# Antibody substitutions against a thiamine-binding domain protein

The target is a bacterial protein containing a thiamine-binding protein domain. Its site comprises two helices and an adjoining loop.

Target sequence: MLAEIQVSPRPSGTDDDRYAHVDAAIAVIESSGLVHEVGAMGTTVQGSPDEIWPLLRAVHEATLAAGADGVTSVIKVGQARGDAGPSILDLVGKFRRGSGECAPAAD

Starting antibody Fv: VH: EVQLVESGAEVKKPGSSVKVSCKASGYTSGLDAIHWVRQAPGQGLEWMGGILLVGGLKYYAQKFQGRVTITADESTSTAYMELSSLRSEDTAVYYCARINVLKTNAFDVWGQGTTVTVSS VL: QSALTQPASVSGSLGQSVTISCTGTSSDVENLKYLSWYQQHPGKAPNLMIYETTRASGVSNRFSGSKSGNTASLTISGLQAEDEADYYCSSLGSGFRHVFGGGTKLTVL

In silico complex, binder last:
Amino acid sequence: MLAEIQVSPRPSGTDDDRYAHVDAAIAVIESSGLVHEVGAMGTTVQGSPDEIWPLLRAVHEATLAAGADGVTSVIKVGQARGDAGPSILDLVGKFRRGSGECAPAAD
Amino acid sequence: EVQLVESGAEVKKPGSSVKVSCKASGYTSGLDAIHWVRQAPGQGLEWMGGILLVGGLKYYAQKFQGRVTITADESTSTAYMELSSLRSEDTAVYYCARINVLKTNAFDVWGQGTTVTVSS
Amino acid sequence: QSALTQPASVSGSLGQSVTISCTGTSSDVENLKYLSWYQQHPGKAPNLMIYETTRASGVSNRFSGSKSGNTASLTISGLQAEDEADYYCSSLGSGFRHVFGGGTKLTVL
């Protein structure tokens, strides 16, 4: 299963740390140890449905726990029957060969 | 500033279950995760699983999958670990420990440990 | 067996230095993500000493941590009798899995 989540907390952070609430959401993803890719417009995560669905809720709510007054999230999910779905690398690997920058998260 | 207090020692028979509580006192946040780590007599530390308080995100060590259930009550700042189908090798001290995903990302606060003895 | 390998024991004399190693032996933990060190005295809960390369609050500057490749090291300088304890490393693996090393008993001679 793949998911992409973009969080838009209100405010995005504090006076001392402009993106503190966004960073809290990313920290939850990073603490999961799941294969992921942080993008400019959202973060893509790869895992089982039982890992991804609870993670999406936790990521969204982490912004509020960090101090945001509200949050709007855009979530895109892709799931195939059984284990037949593509990985992140299957989808973007051909675009990353020239840079050599494709370093997977902790496997 | 945060302290973890666990429930008291337990003596159990093989095949039964045990439920250990871990109450956080002091300031906690939804970005705290409560983990369970056990230590059999004379043995090392063994991670069992944990729960992130925000969203109730749970995770288990493969060894304990199907026998361990971890829950939390955010309103009382209390986490619970239940281990079923107990055997003599489950005799251990059971610790709860905190990770904050924005701070150290390490087990920076520990409970005092709960001794569970499984004997016939 | 743990995917984080530590020596079973190390020893040193009062005032000397010792180093305890922790090596990630599987692809799951070889990056030593969020590597941390714990001290445990007999009958007590573990206590966080080092997270990544940072000392935990209240920990003596005699304790230092380093990491190179798939191996982390805890160095204790100016050994004191109170340093005699068990020491564990821990790291985050894949799938939310945390791993502890097998532990190292430090004996102060």

Numbering is sequential along each chain. Antibody residues are marked heavy or light; unmarked residues belong to the target. All structures and binding outcomes here are computed, not measured.

## Round 1: heavy L57F + light N31Y

Q: Heavy Leu57 (CDR-H2) rests against the target's Pro54, Leu55 and Ala58; light Asn31 (CDR-L1) makes no consistent contact. Will these substitutions loosen predicted binding?

A: Yes, it loosens. Neither new ring can be placed reliably, leaving the cause unclear.

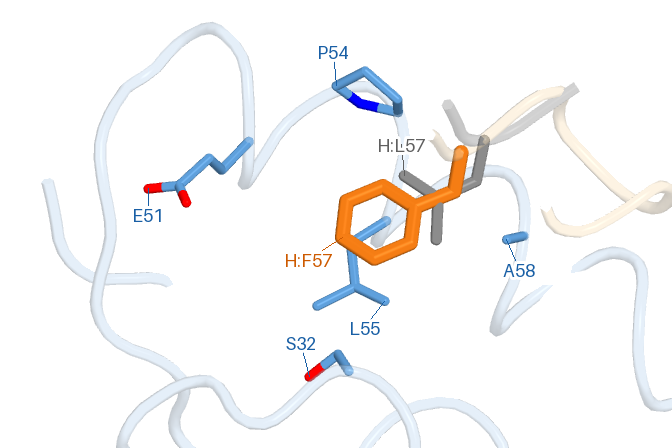
Heavy L57F (old side chain gray, new orange) with target Pro54, Leu55 and Ala58 (blue). Only one of the repeated predictions is pictured each time, with dashes for its possible hydrogen bonds; only those that persist from model to model count as bonds in the text.

## Round 2: heavy L52Y+L57F

Q: Heavy Leu52 (CDR-H2) touches Val28, while heavy Leu57 meets the other helix. With both made aromatic, does the variant or the start bind more strongly?

A: The start is predicted to be far stronger. The rings' positions are uncertain, so crowding is only a guess.

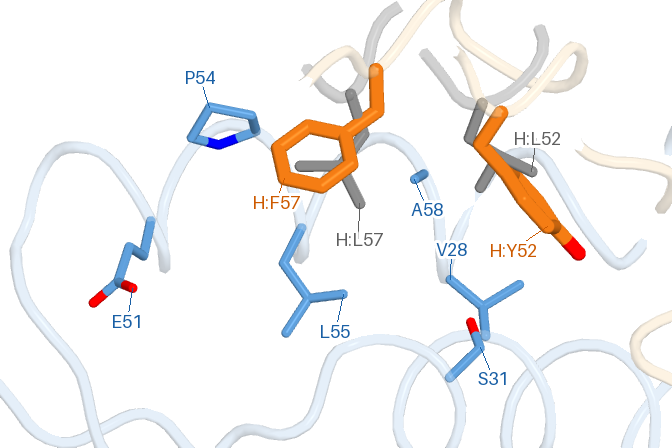
Heavy L52Y+L57F with target Val28, Pro54 and Leu55.

## Round 3: heavy L102R

Q: Heavy Leu102 (CDR-H3) contacts Ala24. Would arginine be a step backward?

A: No, a predicted step forward, and it is kept. Arginine retains Ala24 and hydrogen-bonds to Ala20's backbone, while heavy Val54 gains Ala65 and heavy Val101 gains Ala27. Its polar tip may suit this spot better than leucine does.

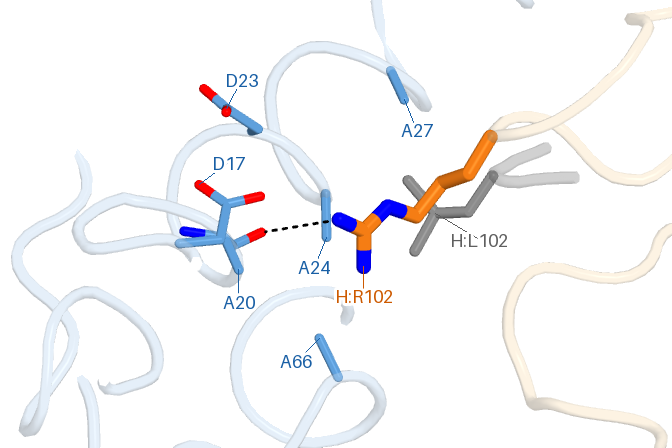
Heavy L102R with target Ala20 and Ala24.

## Round 4: heavy L57F + light F96L

Q: Heavy Leu57 touches Pro54, Leu55 and Ala58. Light Phe96 (CDR-L3) touches Ser31, Ser32 and Leu55, and bonds backbone to backbone with Ser32. Will replacing both weaken binding?

A: Yes, predicted binding is far weaker. Both new residues meet Ser32 and Glu51, but the backbone bond disappears, as does light Lys33's bond to Glu30. The interface probably shifts, though neither substitution is isolated.

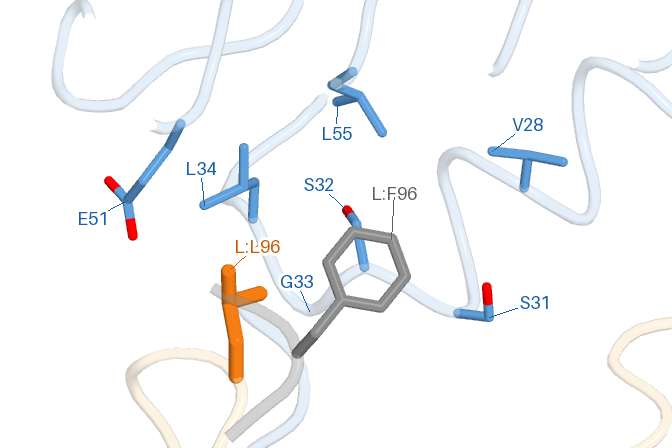
Light F96L with target Ser31, Ser32 and Leu55.

## Round 5: light L92G

Q: Light Leu92 (CDR-L3) lies against Ser31 and Gly33. Which binds more strongly, the glycine variant or the best design so far?

A: The best design so far, by prediction. Glycine makes no lasting contact, and light Lys33 loses its Glu30 bond. Having no side chain may leave the loop too flexible.

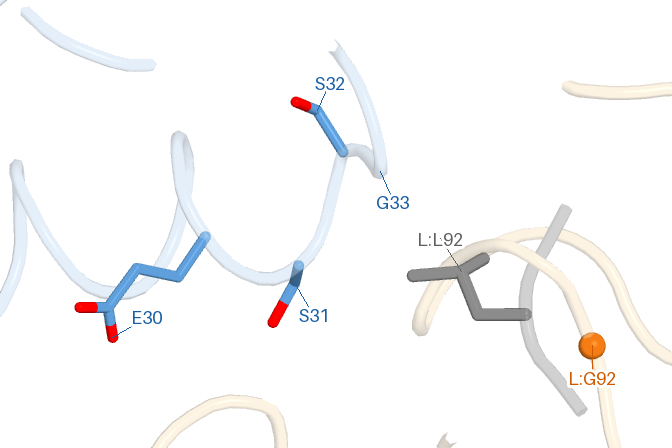
Light L92G with target Ser31 and Gly33.

## Round 6: heavy G30K+G56D

Q: Heavy Gly30 (CDR-H1) grazes Ala65; heavy Gly56 (CDR-H2) has no regular partner. Would these charged replacements be a setback?

A: No, computed binding improves, and both carry forward. Lysine leans on Ala65, plausibly through its hydrocarbon stem, and heavy Leu31 gains Ala66. Aspartate finds no partner and some other contacts lapse. Neither substitution can take sole credit.

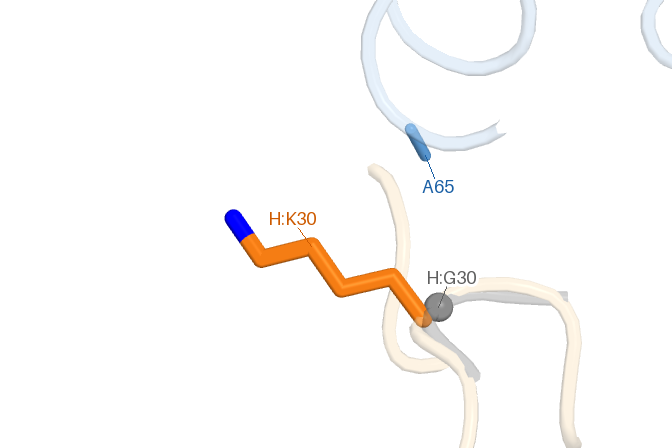
Heavy G30K with target Ala65.

## Round 7: heavy L52I

Q: Heavy Leu52 touches Val28. Will the target be held less tightly with isoleucine?

A: Yes, less tightly in the prediction. Isoleucine loses Val28 and only brushes Ser31. Both side chains are hydrophobic and equal in size, so the branching position probably matters.

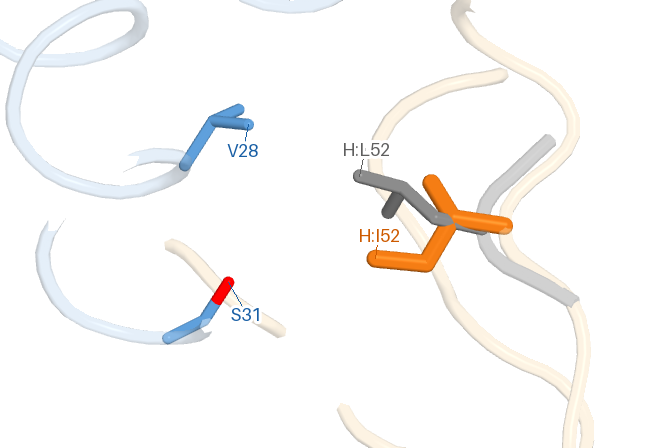
Heavy L52I with target Val28 and Ser31.

## Round 8: heavy R102V + light Y34L

Q: Heavy Arg102 now contacts just Ala24; light Tyr34 (CDR-L1) skims Glu30. Which is stronger, this variant or the best design so far?

A: Neither; their predicted binding is similar, and the pair is dropped. Valine keeps Ala24 and leucine still skims Glu30. Arginine may be dispensable, unless opposing effects cancel.

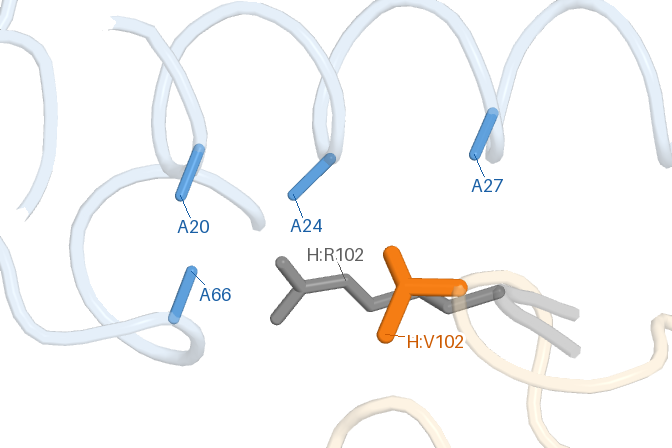
Heavy R102V with target Ala20 and Ala24.

## Round 9: light Y34H

Q: Light Tyr34 hardly reaches Glu30. Would histidine be a step backward?

A: No, modelled binding advances, and histidine stays. It sits against Glu30 and hydrogen-bonds to it. The smaller ring probably positions a donor well for the carboxylate, whereas leucine's side chain offers none.

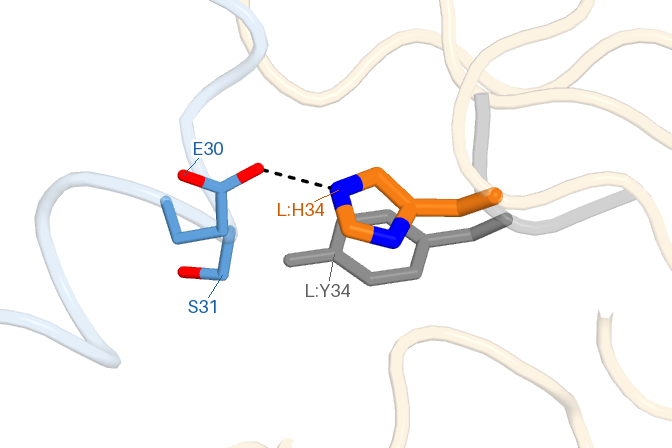
Light Y34H with target Glu30 and Ser31.

## Round 10: light S94L

Q: Light Ser94 (CDR-L3) brushes Ser32, Gly33, Leu34 and Glu51. Will leucine loosen binding?

A: Yes, it is predicted to. Leucine merely grazes Gly33, Leu34 and Val35. CDR-H3 gains some contacts, but heavy Asn105 loses Ser31 and light Lys33 loses a bond to Gly33. Extra bulk may displace neighbouring loops.

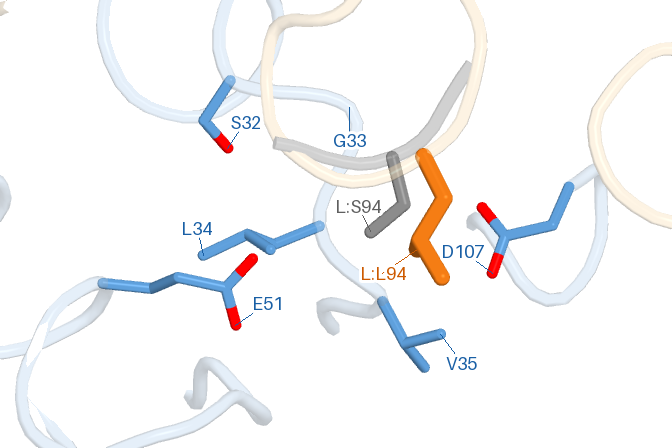
Light S94L with target Gly33, Leu34 and Val35.

## Round 11: heavy V101N

Q: Heavy Val101 (CDR-H3) presses against Ser31. How does asparagine rank against the best design so far?

A: Lower in predicted affinity. Asparagine only skims Ala27 and Ser31, heavy Asn105 loses Ser31, and light His34 releases Glu30. A polar amide seems a poor substitute for compact nonpolar packing.

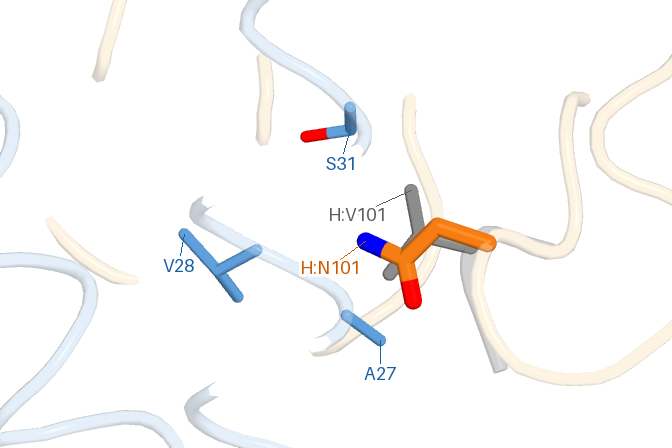
Heavy V101N with target Ala27 and Ser31.

## Round 12: light G95D

Q: Light Gly95 (CDR-L3) shares a backbone hydrogen bond with Ser32. Would aspartate set the binder back?

A: Yes, computed binding worsens. Aspartate touches only faintly, and both that bond and light His34's bond to Glu30 vanish. Glycine may permit the required backbone shape, and nearby Glu51 may repel the added charge.

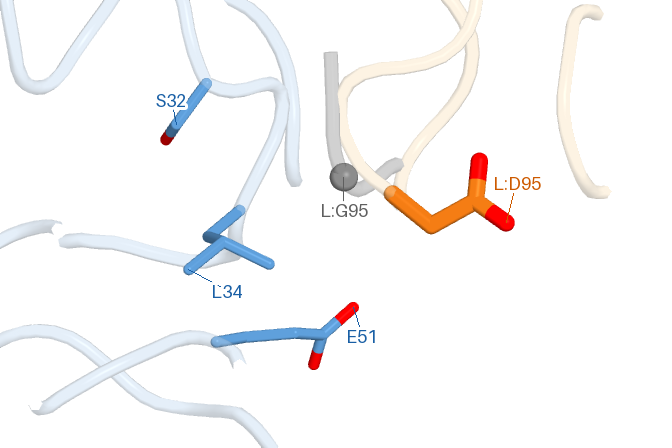
Light G95D with target Ser32, Leu34 and Glu51.

## Round 13: heavy L52H + light L92T

Q: Heavy Leu52 meets Val28; light Leu92 meets Ser31 and Gly33. Will these polar replacements bind less tightly?

A: Yes, by prediction. Both make only glancing contacts, and light His34 loses Glu30. Losing Val28 is a plausible cause, as in round 7, but the substitutions are not separated.

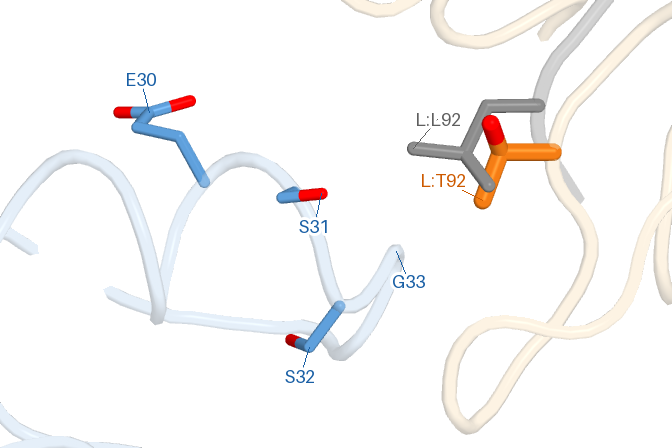
Light L92T with target Ser31, Ser32 and Gly33.

## Round 14: light L92S

Q: Serine replaces light Leu92, which touches Ser31 and Gly33. Which version binds more strongly?

A: Neither is clearly ahead in the prediction, so leucine stays. Serine lacks lasting contact, and light His34's bond and heavy Leu52's Val28 contact lapse. Heavy Val101 reaches Ala27 and Val28 and heavy Asn105 hydrogen-bonds to Ser31, perhaps compensating.

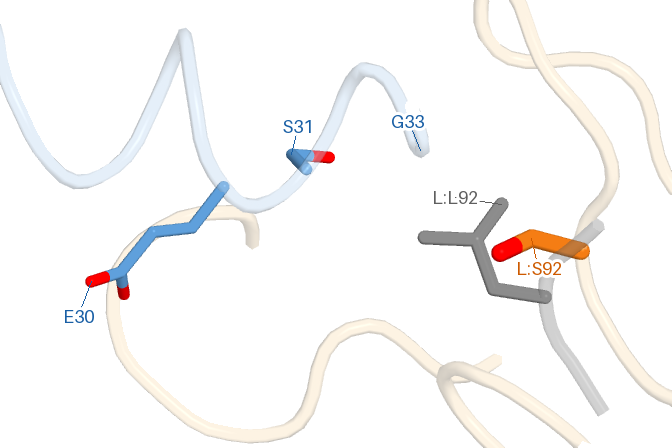
Light L92S with target Ser31 and Gly33.

## Round 15: heavy L57I

Q: Heavy Leu57 now rests on Pro54 and Leu55. Would isoleucine be a step backward?

A: No, predicted binding roughly stands still, and leucine remains. Isoleucine keeps Pro54 and trades Leu55 for Ala58, while heavy Leu52 loses Val28. This hydrophobic patch apparently accepts either shape.

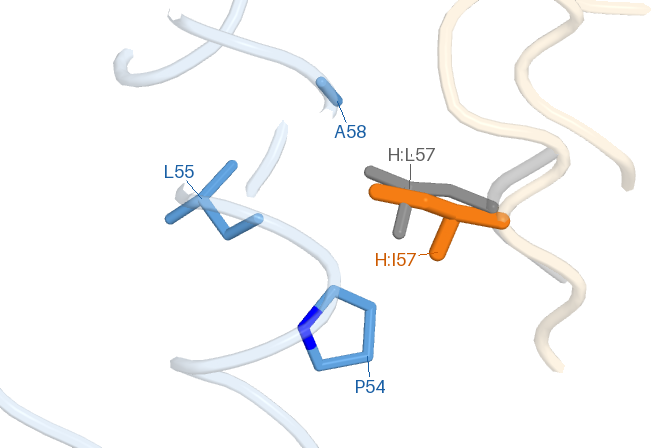
Heavy L57I with target Pro54, Leu55 and Ala58.

## Round 16: light L92N

Q: Will binding loosen if asparagine replaces light Leu92 against Ser31 and Gly33?

A: No, modelled binding is about equally tight; leucine is retained. Asparagine brushes Glu30 through Gly33, and light His34 loses Glu30. The same CDR-H3 gains seen with serine may offset this.

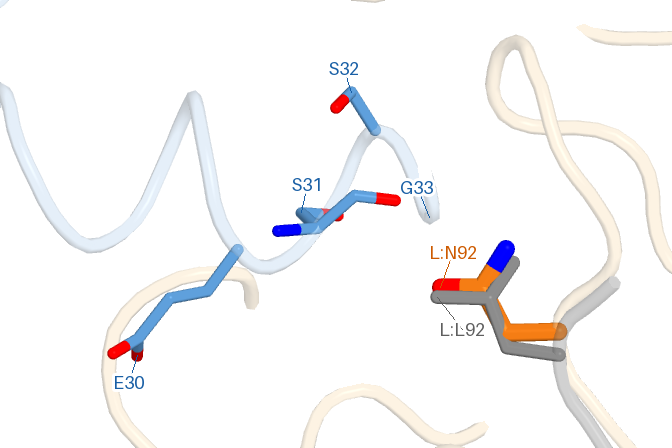
Light L92N with target Glu30 through Gly33.

## Round 17: heavy V54L+G55Y

Q: In CDR-H2, heavy Val54 contacts Glu61, and heavy Gly55 grazes Arg57, Ala58 and Glu61. Which is stronger, the enlarged variant or the best design so far?

A: The best design so far, by a wide predicted margin. Leucine meets Ala58, Glu61 and Ala62, and tyrosine meets Pro54 and Arg57, yet other loops lose contacts with Ala66 and Ser31 and the Glu30 bond. The combined bulk may tilt the antibody.

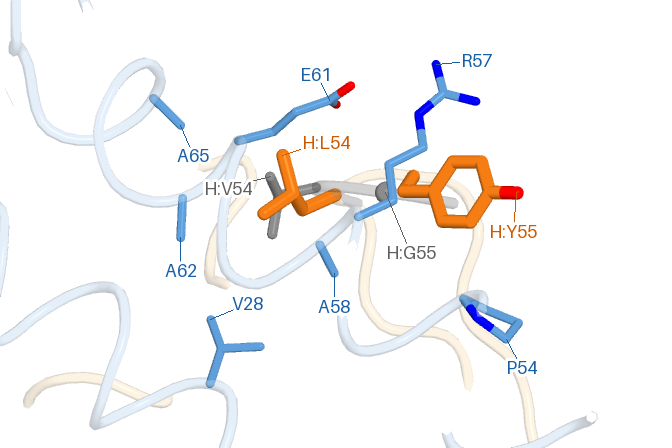
Heavy V54L+G55Y with target Pro54, Arg57 and Glu61.

## What this target wants

The best design overall carries heavy G30K+G56D+L102R and light Y34H. It is predicted to bind far better than the start, with a confidently modelled interface.

Final sequence: VH: EVQLVESGAEVKKPGSSVKVSCKASGYTSKLDAIHWVRQAPGQGLEWMGGILLVGDLKYYAQKFQGRVTITADESTSTAYMELSSLRSEDTAVYYCARINVRKTNAFDVWGQGTTVTVSS VL: QSALTQPASVSGSLGQSVTISCTGTSSDVENLKHLSWYQQHPGKAPNLMIYETTRASGVSNRFSGSKSGNTASLTISGLQAEDEADYYCSSLGSGFRHVFGGGTKLTVL

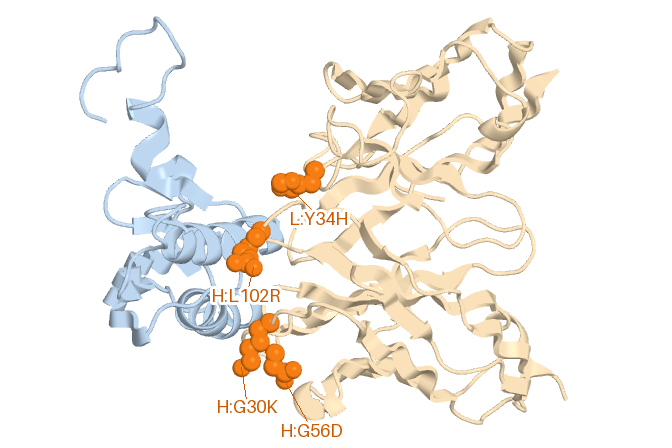
The final complex, with target pale blue, antibody pale orange and substituted side chains as orange spheres.

Along the helices, the predictions favor aliphatic side chains: heavy Leu52 on Val28, heavy Val101 on Ser31, and leucine or isoleucine at heavy 57 beside Pro54. Near the target's loop, they favor light His34 bonding to Glu30, with light Gly95 and light Phe96 holding Ser32's backbone. They also prefer arginine to leucine at heavy 102, and heavy Lys30 and Asp56 as a pair. Light 92 accepts leucine, serine or asparagine.

They disfavor glycine at light 92, leucine at light 94, aspartate at light 95, isoleucine at heavy 52 and asparagine at heavy 101. Every variant adding an aromatic ring to CDR-H2 also fares worse, although each carries two substitutions.